The target is a protein containing a cold-shock domain (CSD), a small beta-barrel fold known for binding single-stranded nucleic acids. The site lies mostly on its beta strands, where exposed aromatic side chains are bordered by polar and charged ones.

Target sequence, possibly one domain of the full protein: MEGRSKGFVQSFNRLGGYGFVVPVGSREQVWFSAEDIEDESRTVSEGQQVSFVLVLGDGRFEAKELRL

The starting design is a helical minibinder of 93 residues: SLFSDEEAIFRLARILLKDPVLRKKAIRFIGRRAPIESWSKIDSILRDVLSLPASSSEEELRRAAARIVKKHDPKYVSLLARIVEEFERKLAQ

Modelled complex:
Amino acid sequence: MEGRSKGFVQSFNRLGGYGFVVPVGSREQVWFSAEDIEDESRTVSEGQQVSFVLVLGDGRFEAKELRL
Amino acid sequence: SLFSDEEAIFRLARILLKDPVLRKKAIRFIGRRAPIESWSKIDSILRDVLSLPASSSEEELRRAAARIVKKHDPKYVSLLARIVEEFERKLAQ
């Protein structure tokens, strides 16, 4: 069972279409694809607060359903 | 390993710059494989590759791959190279 997490954008590589978020209360960054940004621009800014769902993929968490 | 580090980086450059569909698949594949603690280094390599002109010829990409391999810490170049090799193996299936 996993609800929505809050965190901030640690980094975003616009050309590569990926970035990292850091969940509140965590020191570990979590990878996300720009395709999972739920905004028409498919972009975010470093330092921006976002919400997301942590999903276990191939043995590690990924952030999906990123909302601004 | 089937590819030298330089060959792997060249192949990655070709994917990321010349094939939009494979580019998205490759980026997500790398995202799921690269260790979290290595990502600042992997990101640096990816940024260099992604900054290459989309119009680059294969000869230009091979020269750029050599330059990129030389520029970065061999540990992280090799890590990325092996992930790229794995990605290409899965595509062949």

All structures and outcomes here are computed predictions, not measurements. Each variant is made from, and compared with, the best design so far.

## Variant 1: Positions 27, 35 and 39

What happens when the binder gets I27->R in helix 2, P35->Q in the following loop and W39->I in helix 3?

Result: Predicted binding is much weaker. In the starting design, I27 rests against target Y18, P35 grazes target R60, and W39 lies across the target's aromatic Y18, F20 and W31. The variant cannot be placed reliably. Losing hydrophobic cover for those rings is a plausible cause, though no single swap can be blamed.

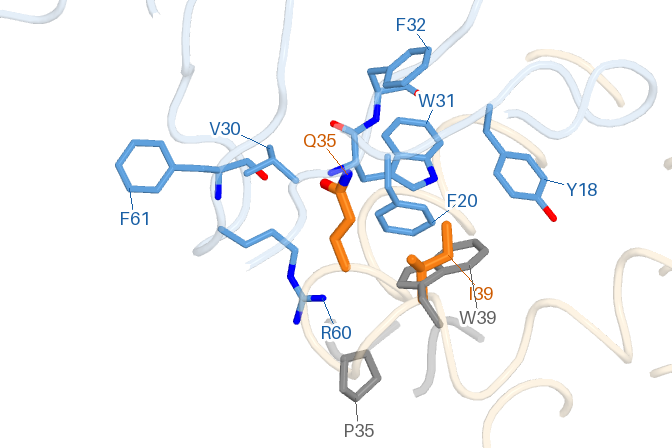
W39->I and P35->Q, overlaid on the earlier pose, with old side chains gray, new ones orange and target residues, including Y18, F20, W31 and R60, blue. Here and below, any dashes link polar atoms that lie close in one sampled model; the description keeps to bonds found in a majority of the models.

## Variant 2: Positions 36, 55 and 86

How does the binder respond to I36->Q in helix 3, S55->D in a loop and E86->R in helix 5?

Result: Predicted binding is essentially unchanged, and the swaps are not kept. I36 only brushes target Q29 and R60, while Q36 leans on Q29 and hydrogen-bonds to its backbone, with no evident net benefit. Positions 55 and 86 have no lasting target contact before or after.

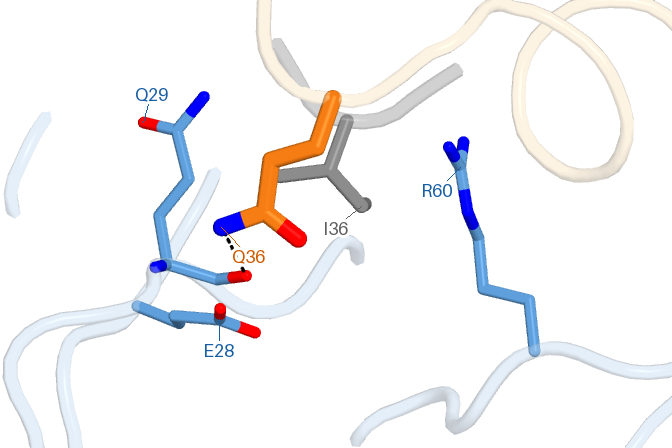
I36->Q beside target E28, Q29 and R60.

## Variant 3: Methionine at 28

What does R28->M do in binder helix 2?

Result: Predicted affinity falls. R28 lies against target W31, hydrogen-bonds to target S33 and forms salt bridges with the target's E35, D36 and E62. Neutral methionine keeps only a glancing touch on W31. The lost interactions seem to outweigh both a new contact between binder I27 and target G16 and any relief from repulsion by target K64.

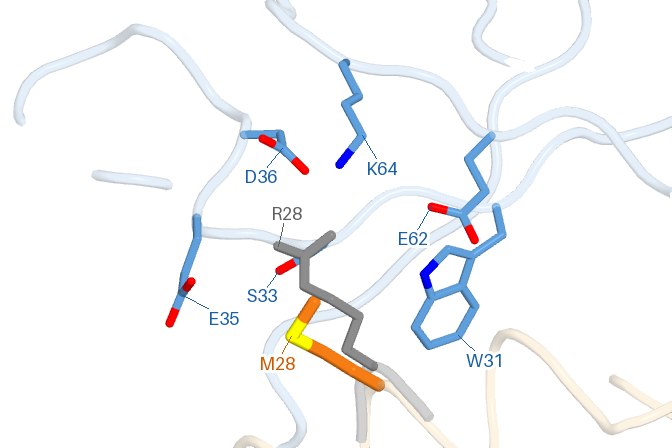
R28->M among target W31, S33, E35, D36, E62 and K64.

## Variant 4: Aspartate at 28

What about R28->D at the same spot?

Result: Computed binding goes down. Aspartate also just skims target W31 and loses arginine's polar contacts. Together, the two swaps suggest that this acidic patch suits a long, positive side chain.

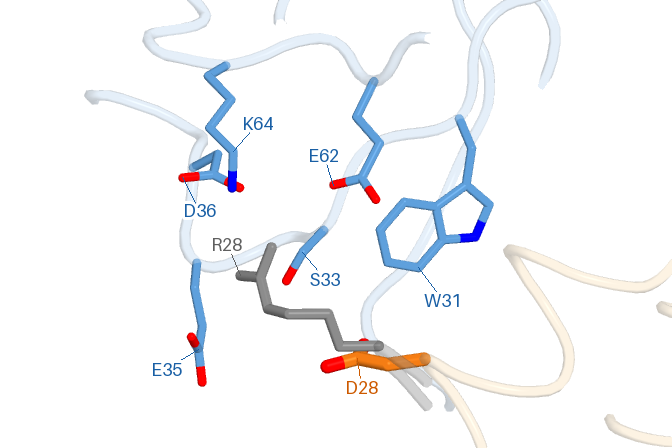
R28->D among target W31, S33, E35, D36, E62 and K64.

## Variant 5: Positions 23, 43 and 50

What comes of combining R23->G in binder helix 2 with D43->T and L50->I in helix 3?

Result: This is a far poorer predicted binder. Originally, R23 hydrogen-bonds to the backbone of target L15, L50 nestles against that leucine, and D43 hydrogen-bonds to target N13 and Y18. No dependable bound structure emerges afterward. Any of the swaps could contribute, since each alters a contact residue and glycine can also loosen a helix.

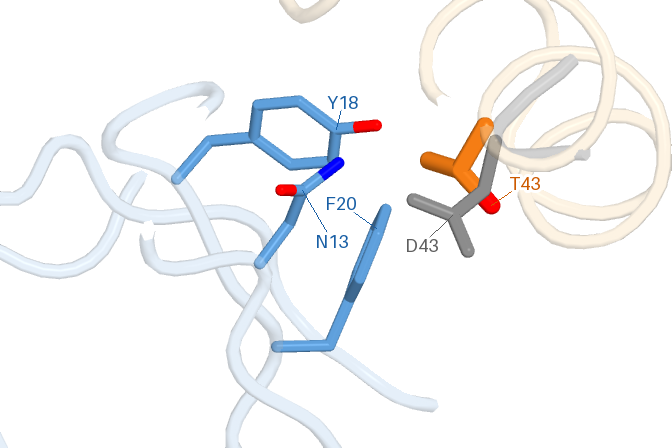
D43->T, overlaid on the earlier pose, near target N13, Y18 and F20.

## Variant 6: Histidine at 24

How does K24->H in binder helix 2 fare?

Result: Predicted binding is reduced. K24 lies along target E35 and forms a salt bridge with it. Histidine still touches E35 and hydrogen-bonds to it, but is mostly uncharged at neutral pH, so the missing charge is the likely cost.

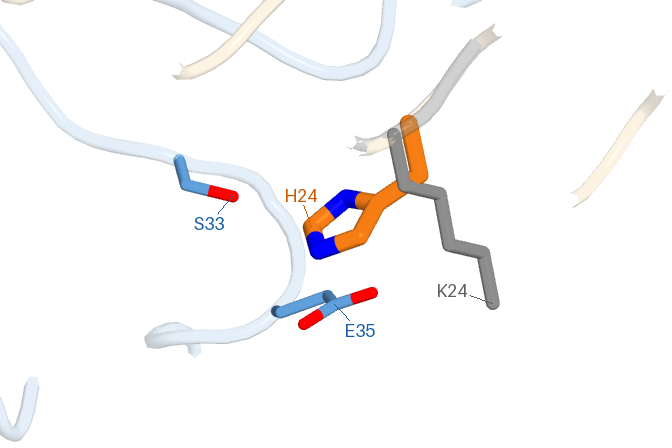
K24->H next to target S33 and E35.

## Variant 7: Tyrosine at 24

And what does K24->Y do?

Result: Predicted binding is weaker. Tyrosine cannot form lysine's salt bridge with target E35, which again suggests a preference for positive charge. The variant's placement is too uncertain to show what the ring does instead.

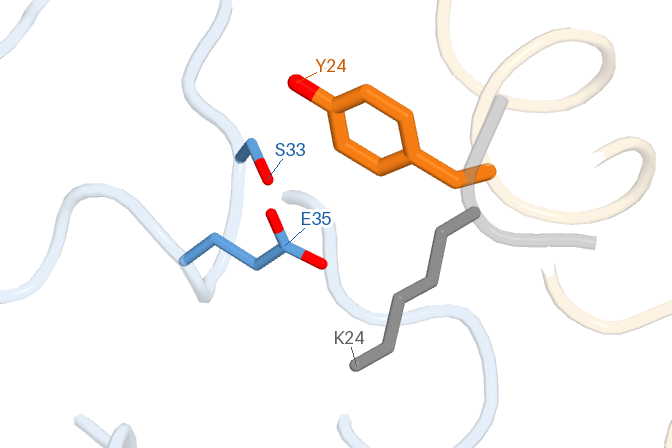
K24->Y next to target S33 and E35.

## Variant 8: Aspartate at 27

What is the effect of I27->D in binder helix 2?

Result: Predicted affinity falls sharply. Isoleucine offers target Y18 a nonpolar surface, and with aspartate there is no convincing complex. Burying a charge against the ring probably means shedding water with little in return.

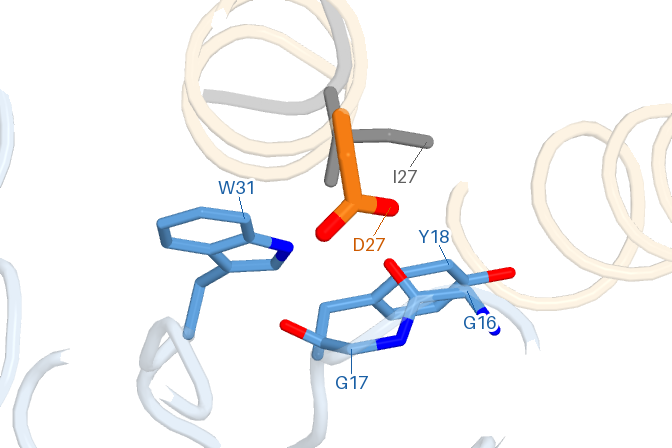
I27->D, overlaid on the earlier pose, by target G16, G17, Y18 and W31.

## Variant 9: Glutamine at 40

What is the effect of S40->Q in binder helix 3?

Result: Predicted binding is improved, making this the best design so far, and Q40 is carried forward. Neither serine nor glutamine contacts the target consistently at this stage, so the contacts do not explain the gain.

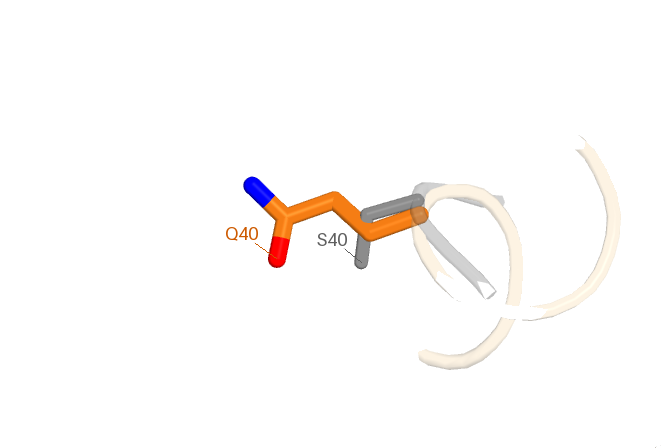
S40->Q, with no target residue close enough to draw.

## Variant 10: Positions 15, 39 and 59

How does the binder fare with I15->M in helix 1, W39->V in helix 3 and E59->R in helix 4?

Result: Computed binding drops steeply, leaving no trustworthy bound arrangement. Of the replaced residues, only W39 steadily touches the target. Valine is much too small to cover the same aromatic surface, making it the leading suspect, although it is not tested alone.

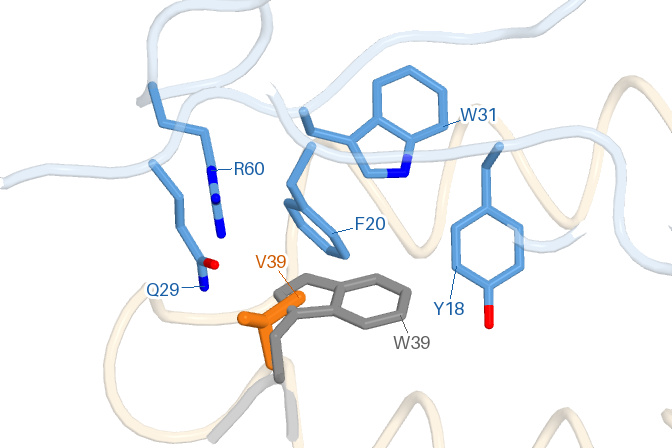
W39->V facing target Y18, F20, Q29, W31 and R60.

## Variant 11: Positions 27, 39 and 47

What follows from I27->W in binder helix 2 plus W39->M and R47->W in helix 3?

Result: Predicted binding is greatly reduced. The swaps replace I27 and W39 on the target's aromatic patch and R47 against target N13, and the new contacts cannot be read with confidence. Tryptophans at these other positions apparently do not substitute for W39, and their bulk may cause trouble of its own.

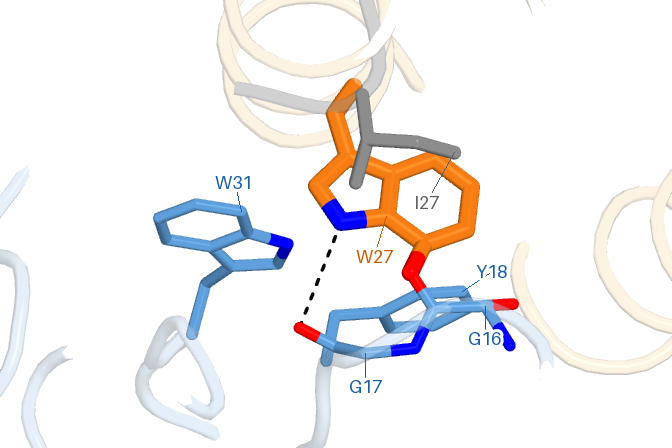
I27->W by target G16, G17, Y18 and W31.

## Variant 12: Valine at 43

What does D43->V do in binder helix 3?

Result: The variant is a much poorer predicted binder. D43 sits against target Y18 and hydrogen-bonds to both it and target N13. Valine's side chain cannot make those bonds, which may be why no clear binding position is found.

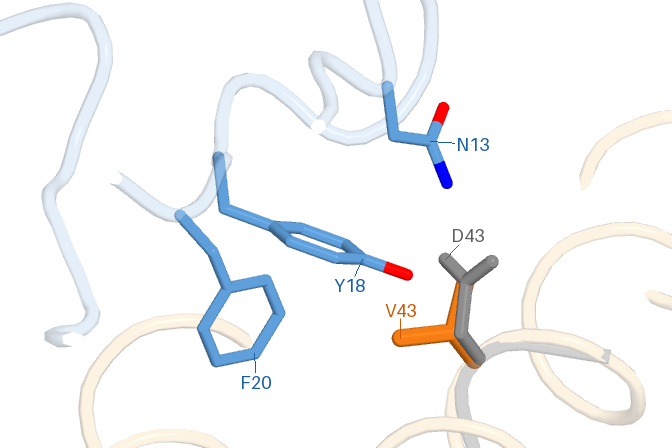
D43->V, overlaid on the earlier pose, near target N13, Y18 and F20.

## Variant 13: Asparagine at 43

How about D43->N?

Result: Predicted affinity again falls a long way, and the complex is uncertain. Asparagine has nearly the same shape as aspartate, but loses the charge and trades an accepting oxygen for a donating amide nitrogen. Target N13 and Y18 therefore seem to favor the carboxylate itself.

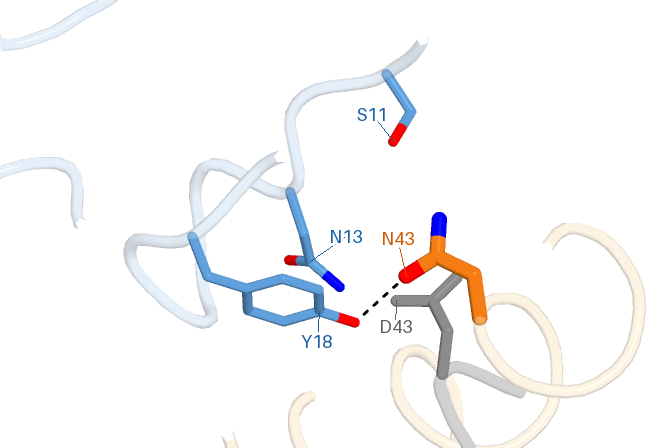
D43->N near target S11, N13 and Y18.

## Variant 14: Positions 31, 36 and 88

What happens when the binder gets G31->F in helix 2, I36->T in helix 3 and E88->L in helix 5?

Result: Predicted binding is much stronger, and all three swaps join Q40 in the best design so far. Binder G31 hardly reaches target W31 and R60, whereas F31 presses against the target's Y18, F20 and W31 and makes a backbone hydrogen bond to R60. I36, by now resting on target Q29 and R60, gives way to a threonine with a backbone hydrogen bond to Q29. Position 88 has no stable target contact either way.

Neighbors adjust too. Binder I27, R32 and W39 gain packing against target G16, D58 and Q29, respectively. Binder R23 loses its hydrogen bond to target L15, and binder R28 loses its links to target S33 and E35. Filling the space over the aromatic patch with a ring is the likeliest source of the gain, but no variant isolates it.

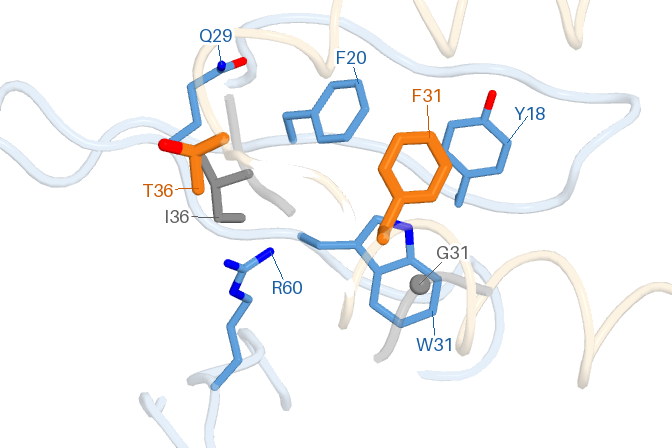
G31->F and I36->T with target Y18, F20, Q29, W31 and R60.

## Variant 15: Positions 27, 31 and 46

What comes of I27->V and F31->G in binder helix 2, along with L46->R in helix 3?

Result: Computed binding goes down sharply. I27, F31 and L46 all pack around target Y18, and without them the binder has no reliable placement. Shrinking two side chains and charging the third probably dismantles this hydrophobic cluster, though their effects cannot be separated.

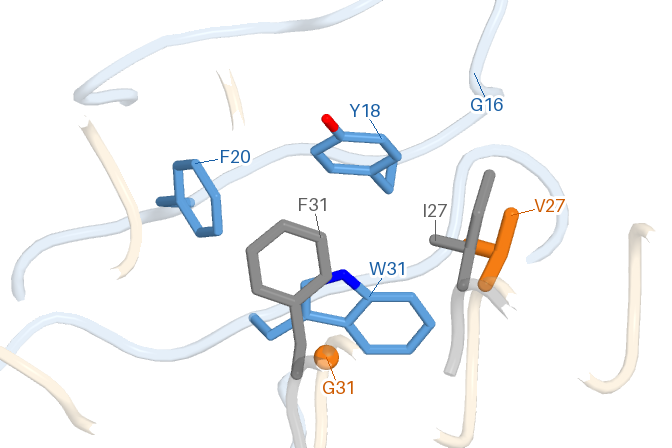
F31->G and I27->V, overlaid on the earlier pose, with target G16, Y18, F20 and W31.

## Variant 16: Positions 33, 43 and 46

How does the binder respond to R33->F in helix 2 with D43->P and L46->P in helix 3?

Result: Predicted binding is far weaker. Position 33 loses its faint touch on target R60. P43 still meets target F20 but lacks the hydrogen bonds to target N13 and Y18, and P46 only grazes the Y18 ring that leucine covered. Binder R47 also lets go of target F12 and N13.

Binder T36 switches its hydrogen bond from target Q29 to R60, and binder R23 and W39 make new contacts with target L15 and Q29, respectively, but these do not compensate. Proline lacks the backbone NH that a helix relies on, so helix 3 may also be distorted.

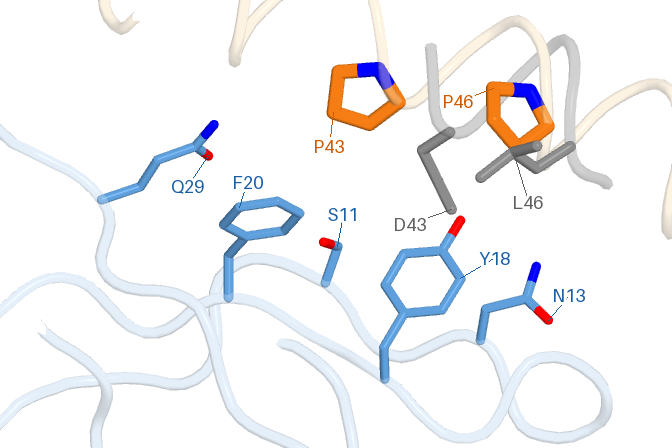
D43->P and L46->P near target S11, N13, Y18, F20 and Q29.

## The final design

The best design overall is variant 14, a far better predicted binder than the start, with a confidently modelled interface. It carries G31->F, I36->T, S40->Q and E88->L, and in this complex its Q40 hydrogen-bonds to target Q29.

Final sequence: SLFSDEEAIFRLARILLKDPVLRKKAIRFIFRRAPTESWQKIDSILRDVLSLPASSSEEELRRAAARIVKKHDPKYVSLLARIVEEFLRKLAQ

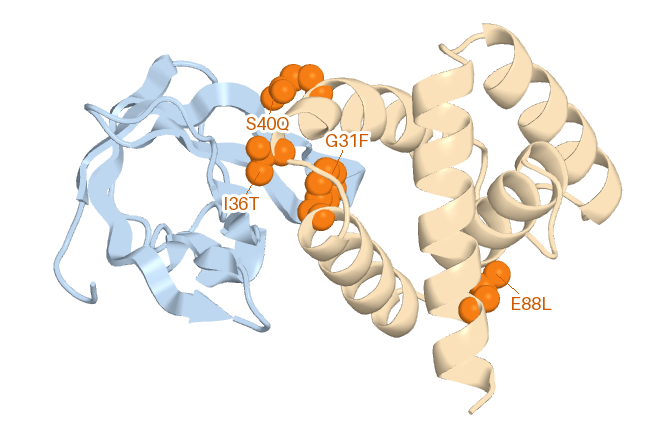
The whole final complex, with the target pale blue, the binder pale orange and side chains that differ from the start as orange spheres.

## What this target wants

The predictions favor broad hydrophobic cover for the target's Y18, F20 and W31. The binder supplies it with large aromatics, F31 and W39, flanked by aliphatic I27 and L46. Only position 27 is tested alone, so the case for the others rests on contacts and combined swaps.

Around that core, the predictions favor aspartate at binder position 43 for target N13 and Y18, and long, positive side chains at 24 and 28 for target E35 and E62. Binder R32 adds salt bridges to target D58 and E62, while T36 and Q40 offer polar contacts to target Q29.

They argue against removing the charge at binder position 24, 28 or 43, even with a swap as mild as D43->N, and against putting charge into the hydrophobic cluster. The combined swaps also caution against smaller side chains at 31 or 39 and prolines within helix 3.